Designing a minibinder against a bacterial DUF1858 protein

The target was a bacterial DUF1858 domain-containing protein, and the sequence used may represent just one domain of it. Its site combined a partly hydrophobic helical surface with a neighbouring loop carrying a phenylalanine.

Target sequence: MITKDTPVEEILQKYDVLIYFLENGVSPFSCAGAFPQSLGKLLEIKKVKDPDAFIDGLNKLIEESTR

The starting minibinder, 94 residues long: GLREAIAALRAAVLRLPESSRLRRILLTLLDDAEAAPEMTPAMVRQFFRYLREIGRKNARDPEWREIAREIRKIRDRLTDPEEREIFDAFFGDQ

Here is the predicted structure of the unmutated complex.
Amino acid sequence: MITKDTPVEEILQKYDVLIYFLENGVSPFSCAGAFPQSLGKLLEIKKVKDPDAFIDGLNKLIEESTR
Amino acid sequence: GLREAIAALRAAVLRLPESSRLRRILLTLLDDAEAAPEMTPAMVRQFFRYLREIGRKNARDPEWREIAREIRKIRDRLTDPEEREIFDAFFGDQ
């Protein structure tokens, strides 16, 4: 289960969800290459209006892909 | 160089309809890449990796054809041998 504390790099390495991030206006790209911090921090920096909704949608997508 | 290649790619993306999902996805990535003051080898690697992943998910989308054509032109605009090697790692021979 993905939470705001889950590292972004871990999510993108484990799951095929890059398009979900980009589609919702959240690029995980940074000056270090991949964004090096938690999902919650990324959502804060990108000024996502409803971070909980983003995380819920992400978890639902991951659950669908792991069946 | 690479900034010129990114600008050309953005121009192709902007020719997509404003309602295009693919346009929105690509602009999200390109905005971050263009905001970076300098593209290090690590950043170039992640940029091309993400482009390839987008391409794999959208390979059958007619809108992707024009984008893929512009991506193939990127190599010709790269003047740095290291950047060309990175490009070839993701897009070469395919």

Nothing here was measured; every structure and outcome was a computed prediction.

At the start, the binder relied mainly on its second and third helices. Its I25, Y50 and I54 covered the target's L18, I19 and L22, while its M39, M43, F47 and Y50 gathered around target F29. Salt bridges joined binder R21 and R24 to target E23, binder D32 to target K46, and binder K57 to target D16. Each trial changed the parent sequence, meaning the best binder so far.

Trial 1. The way I see it, D32Y with K57N was a predicted loss for binding. On helix 2, D32 had hydrogen-bonded to target S27 and paired with target K46; on helix 3, K57 had met target D16 and I19. Neither replacement could form a salt bridge, but the variant could not be placed reliably on the target, so its contacts were unknown. Both changes were dropped.

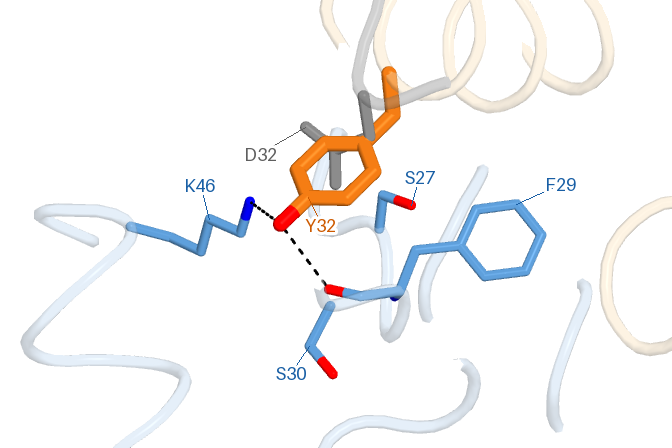
D32Y beside target S27, F29, S30 and K46, with the old side chain gray, the new one orange and target residues blue. The close-ups each come from a single predicted structure, whose polar contacts are dashed; the text goes by what most predictions agree on, which may be fewer bonds.

Trial 2. Under E34Q and M43G, the binder's predicted affinity moved sharply upward. Position 34 on helix 2 had no stable contact either way. M43 on helix 3 had rested against target F29 and C31, whereas glycine only grazed that loop. Meanwhile, binder L29 reached target L22 and F29, and binder A33 reached target F29. Removing the side chain may have let the loop settle closer to helix 2. Both changes entered the parent sequence.

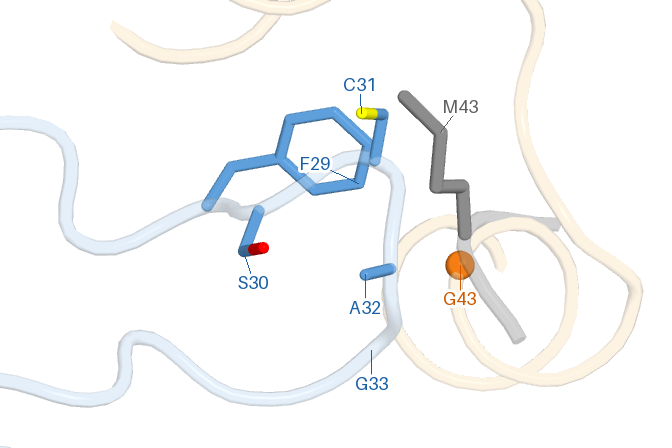
M43G beside target residues F29 through G33.

Trial 3. Relative to the parent sequence, A33G with I54A greatly weakened the modelled association. Glycine hardly reached target F29, which also lost binder L29. On helix 3, I54 had covered target I19 and L22, but alanine only brushed the former. Both changes removed nonpolar surface, probably loosening the fit, and neither was kept.

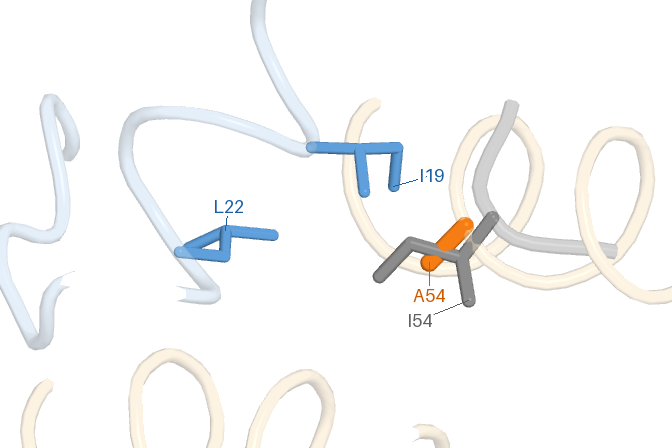
I54A beside target I19 and L22.

Trial 4. I read D32G with A33L as a large predicted loss. Glycine gave up the hydrogen bond to target S27 and the salt bridge to target K46. Leucine still met target F29, but binder R24 lost its hydrogen bond to the backbone of target E23. A new contact between binder A36 and target C31 apparently could not compensate, and the pair was discarded.

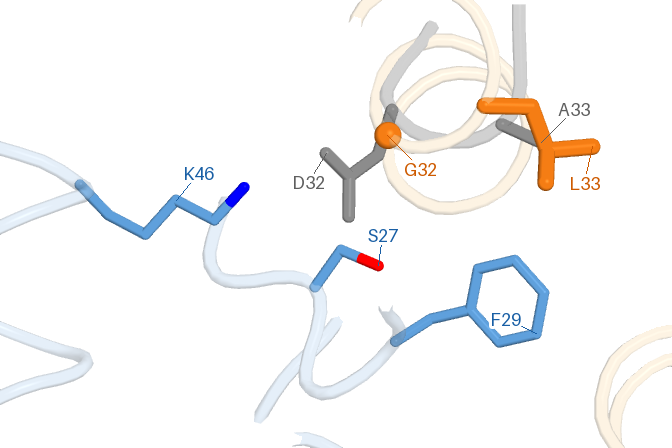
D32G and A33L with target S27, F29 and K46.

Trial 5. With A36Q and Q46H, computed affinity moved downward. In the loop after helix 2, Q36 gained a hydrogen bond to the backbone of target C31. On helix 3, histidine traded Q46's bonds to the backbone of target S30 and G33 for one to target A34. Binder L29 lost target L22, and binder A33 lost target F29, suggesting that the new bonds came at the expense of hydrophobic packing. The parent sequence stood.

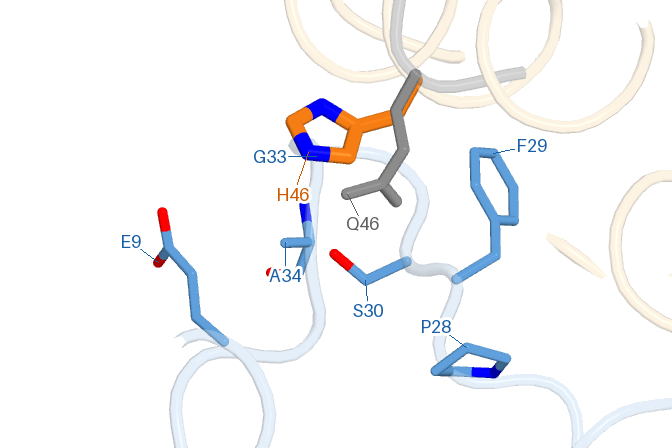
Q46H among target E9, P28, F29, S30, G33 and A34.

Trial 6. Compared with the parent sequence, R21M with A33F weakened the predicted association considerably. Methionine on helix 2 still touched target E23, but that residue's salt bridges to binder R21 and R24 both disappeared. Phenylalanine kept alanine's contact with target F29, while binder L29 slipped off target L22. Lost charge pairing, added bulk or both could have been responsible, and neither change survived.

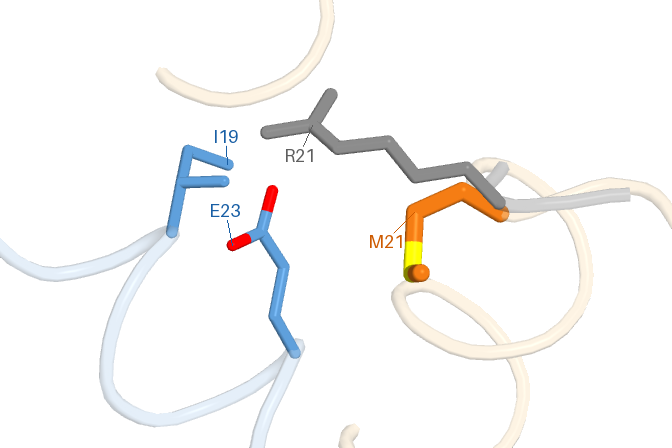
R21M near target I19 and E23.

Trial 7. As I see it, E38R, E53I and F91I together were a predicted gain for binding. Loop residue 38 skimmed target C31 before and after, and residue 91 on helix 5 stayed off the interface. Residue 53 on helix 3 still lay against target L18. Isoleucine plausibly suited that leucine better than a charged glutamate had, though the unchanged contacts did not explain the gain. All three were carried forward.

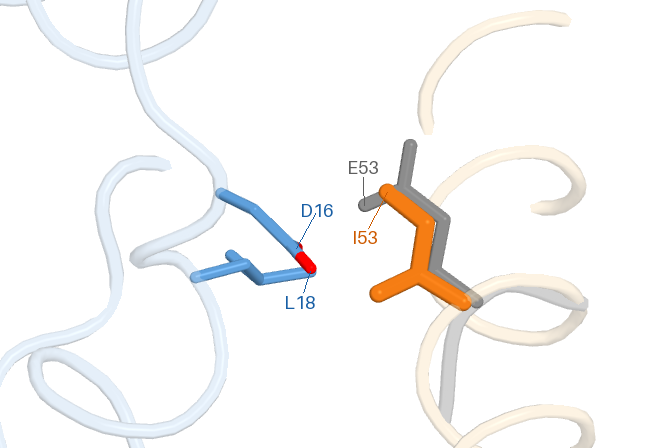
E53I near target D16 and L18.

Trial 8. Under G43M and E83D, expected affinity fell. Residue 83 on helix 5 made no lasting contact in either form. The restored methionine again pressed on target F29 and C31, and the contacts that binder L29 and A33 had gained in trial 2 vanished. This supported the idea that a side chain at 43 held the target away from helix 2. The parent sequence was retained.

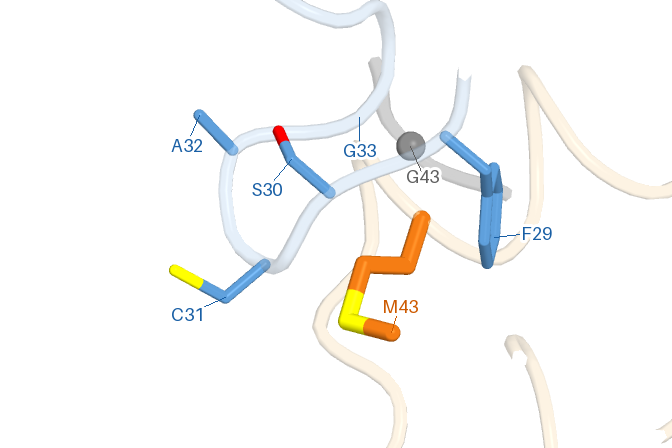
G43M against the target loop from F29 to G33.

Trial 9. Against the parent sequence, L29P, M39G and F47M greatly weakened the computed association. All three original residues had touched target F29, from helix 2, the following loop and helix 3 respectively. No dependable bound structure emerged. Proline may have distorted its helix while the other changes thinned the pocket around the target's ring. All were rejected.

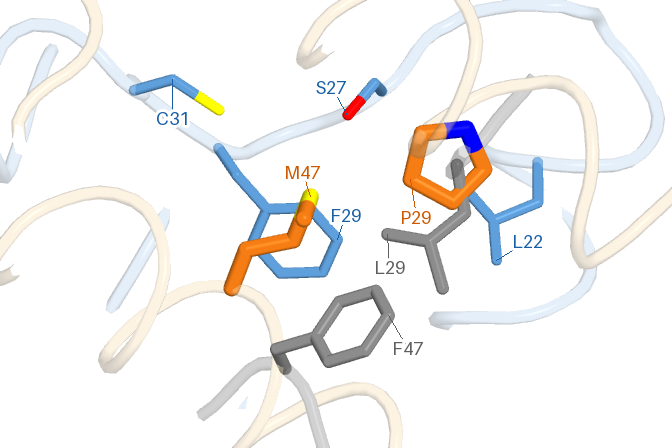
L29P and F47M with target L22, S27, F29 and C31.

Trial 10. To my eye, Q34E with G43M was a large loss for predicted binding. This reversal of trial 2 put methionine against target F29, S30 and C31, while binder L29, A33 and P37 lost target L22, F29 and C31 respectively. Crowding again seemed likely. The drop exceeded that in trial 8, so residue 34 may have mattered despite having no stable target contact. Q34 and G43 stayed.

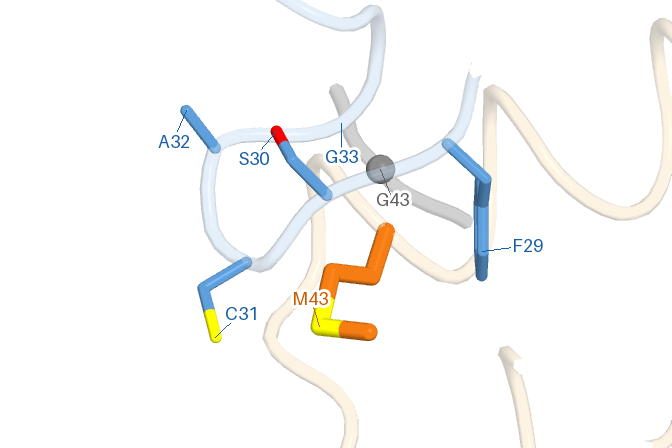
G43M alongside target F29, S30, C31, A32 and G33.

Trial 11. With L2M and K57A, modelled affinity moved upward. Residue 2 on helix 1 remained outside the interface. Alanine at 57 kept the contact with target I19 but surrendered the salt bridge to target D16, which was apparently dispensable. The contacts offered no clear reason for the improvement. Both changes joined the parent sequence.

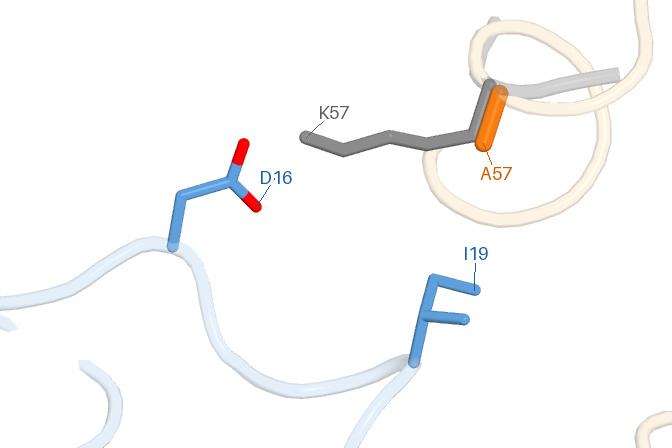
K57A beside target D16 and I19.

Trial 12. Relative to the new parent sequence, R38Q with I53Y weakened the predicted association. Residue 38 still only grazed target C31. Tyrosine reached beyond target L18 to D16 and I19, hydrogen-bonding to target D16 and the backbone of target V17. However, binder L29 lost target L22, and binder Q46 lost its bond to target G33, so the larger ring may have shifted the overall fit. Neither change was kept.

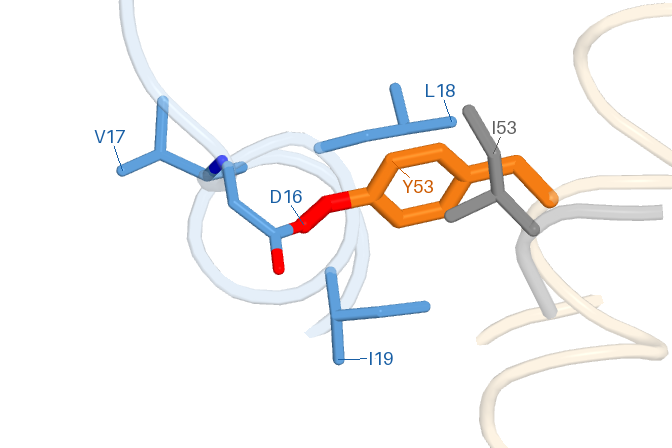
I53Y with target D16, V17, L18 and I19.

Trial 13. I count M39V with I53L as a large predicted loss. Leucine preserved the contact with target L18, but the shorter valine reached neither target F29 nor C31, both of which methionine had covered. Binder L29 also came away from target L22 and F29. The contacts pointed toward position 39, although its effect was not isolated. The pair was dropped.

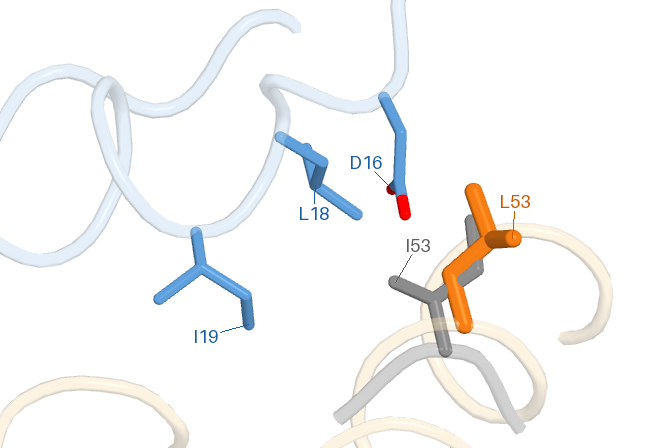
I53L near target D16, L18 and I19.

Trial 14. Under Y50D, I74M and L78I, computed affinity fell steeply. Residues 74, on helix 4, and 78, in a loop, had no stable target contacts before or after. Y50 on helix 3 had spanned target L18, P28 and F29, whereas aspartate reached only the leucine. A small charged group was probably a poor substitute for a broad ring on this nonpolar patch. The parent sequence stood.

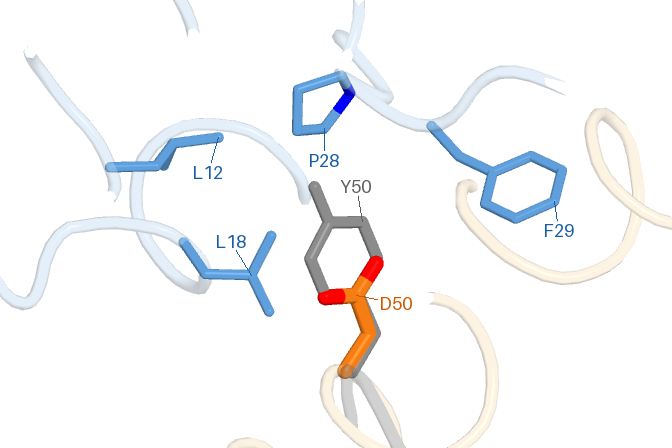
Y50D among target L12, L18, P28 and F29.

Trial 15. Next to the parent sequence, I25T, D32S and F47N left the predicted association far weaker. I25 on helix 2 had lain against target I19, L22 and E23, binder D32 had held target S27 and K46, and binder F47 had met target F29. The variant had no trustworthy placement, so I could only infer a cost from losing two hydrophobic side chains and a charge. None was kept.

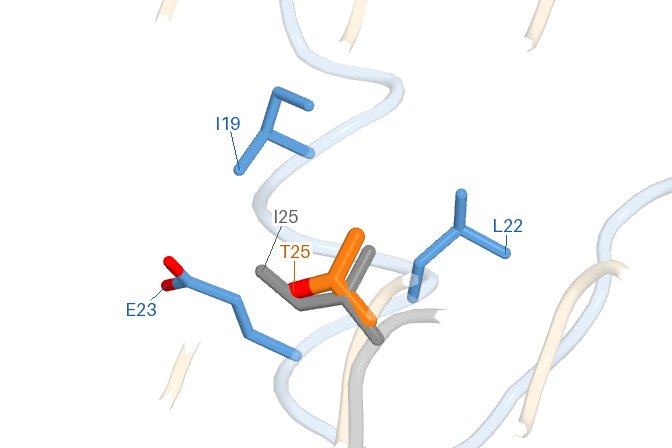
I25T beside target I19, L22 and E23.

Trial 16. The way I see it, R24N with R38H was a loss for modelled binding. Histidine, like arginine, merely brushed target C31. On helix 2, the short, neutral asparagine gave up R24's salt bridge to target E23, which seemed the likelier cause. Both arginines were retained.

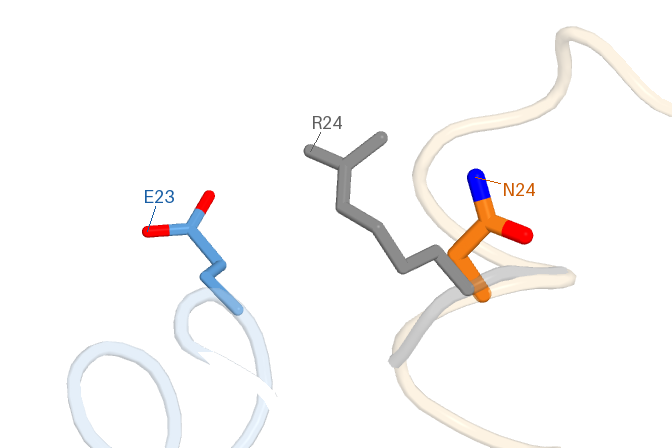
R24N near target E23.

Trial 17. With A33L, A36V and G43E, predicted affinity moved sharply downward. Leucine still touched target F29, valine lost alanine's faint contacts, and glutamate pressed against target F29 and C31. Binder L29, P37 and M39 lost target L22, C31 and F29 respectively. Extra bulk, and a charge beside the target's ring, probably disturbed the loop's seating. All three were discarded.

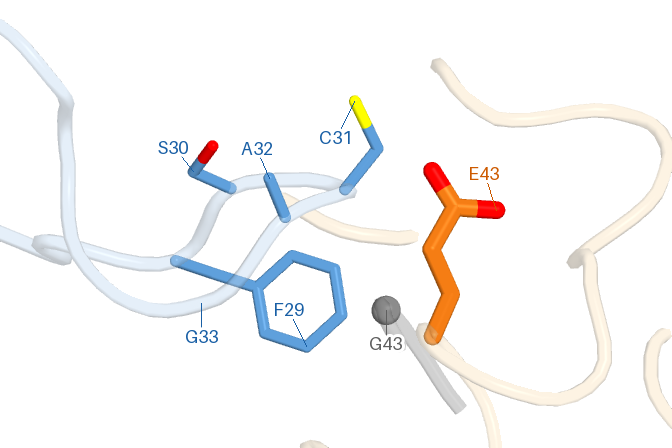
G43E beside target residues F29 through G33.

The best design came from trial 11 and was predicted to bind far better than the start, with a confidently modelled interface. It carried L2M, E34Q, E38R, M43G, E53I, K57A and F91I.

Final sequence: GMREAIAALRAAVLRLPESSRLRRILLTLLDDAQAAPRMTPAGVRQFFRYLRIIGRANARDPEWREIAREIRKIRDRLTDPEEREIFDAFIGDQ

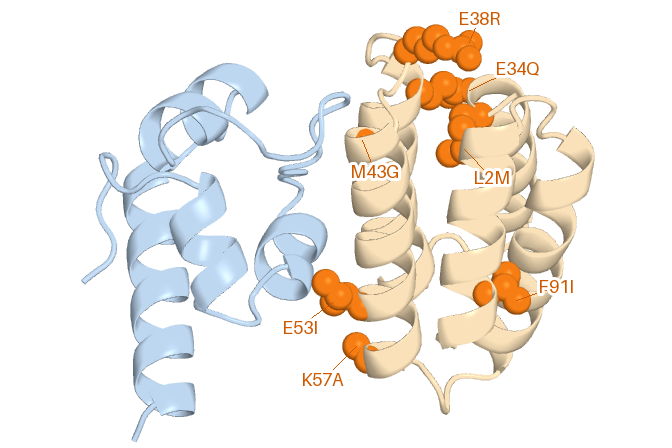
The whole final complex, with the target pale blue, the binder pale orange and side chains that differ from the start as orange spheres.

Above all, the predictions favored a hydrophobic pocket for target F29, lined by binder L29, A33, M39, F47 and Y50, with glycine at 43 leaving room for the target loop. Binder T40 and Q46 held that loop through hydrogen bonds to the backbone of target C31 and G33. Over target L18, I19 and L22, the favored binder residues were nonpolar: isoleucines at 25, 53 and 54, with alanine sufficient at 57. The favored charges were binder R21 and R24 facing target E23, and binder D32 facing target S27 and K46.

Because changes came in groups, the warnings were inferences. The predictions argued against filling position 43, moving away from alanine at 33, shrinking the hydrophobic residues at 39, 50 or 54, and removing the charged partners of target E23 and K46. They also disfavored larger side chains that added local hydrogen bonds while existing packing was lost elsewhere.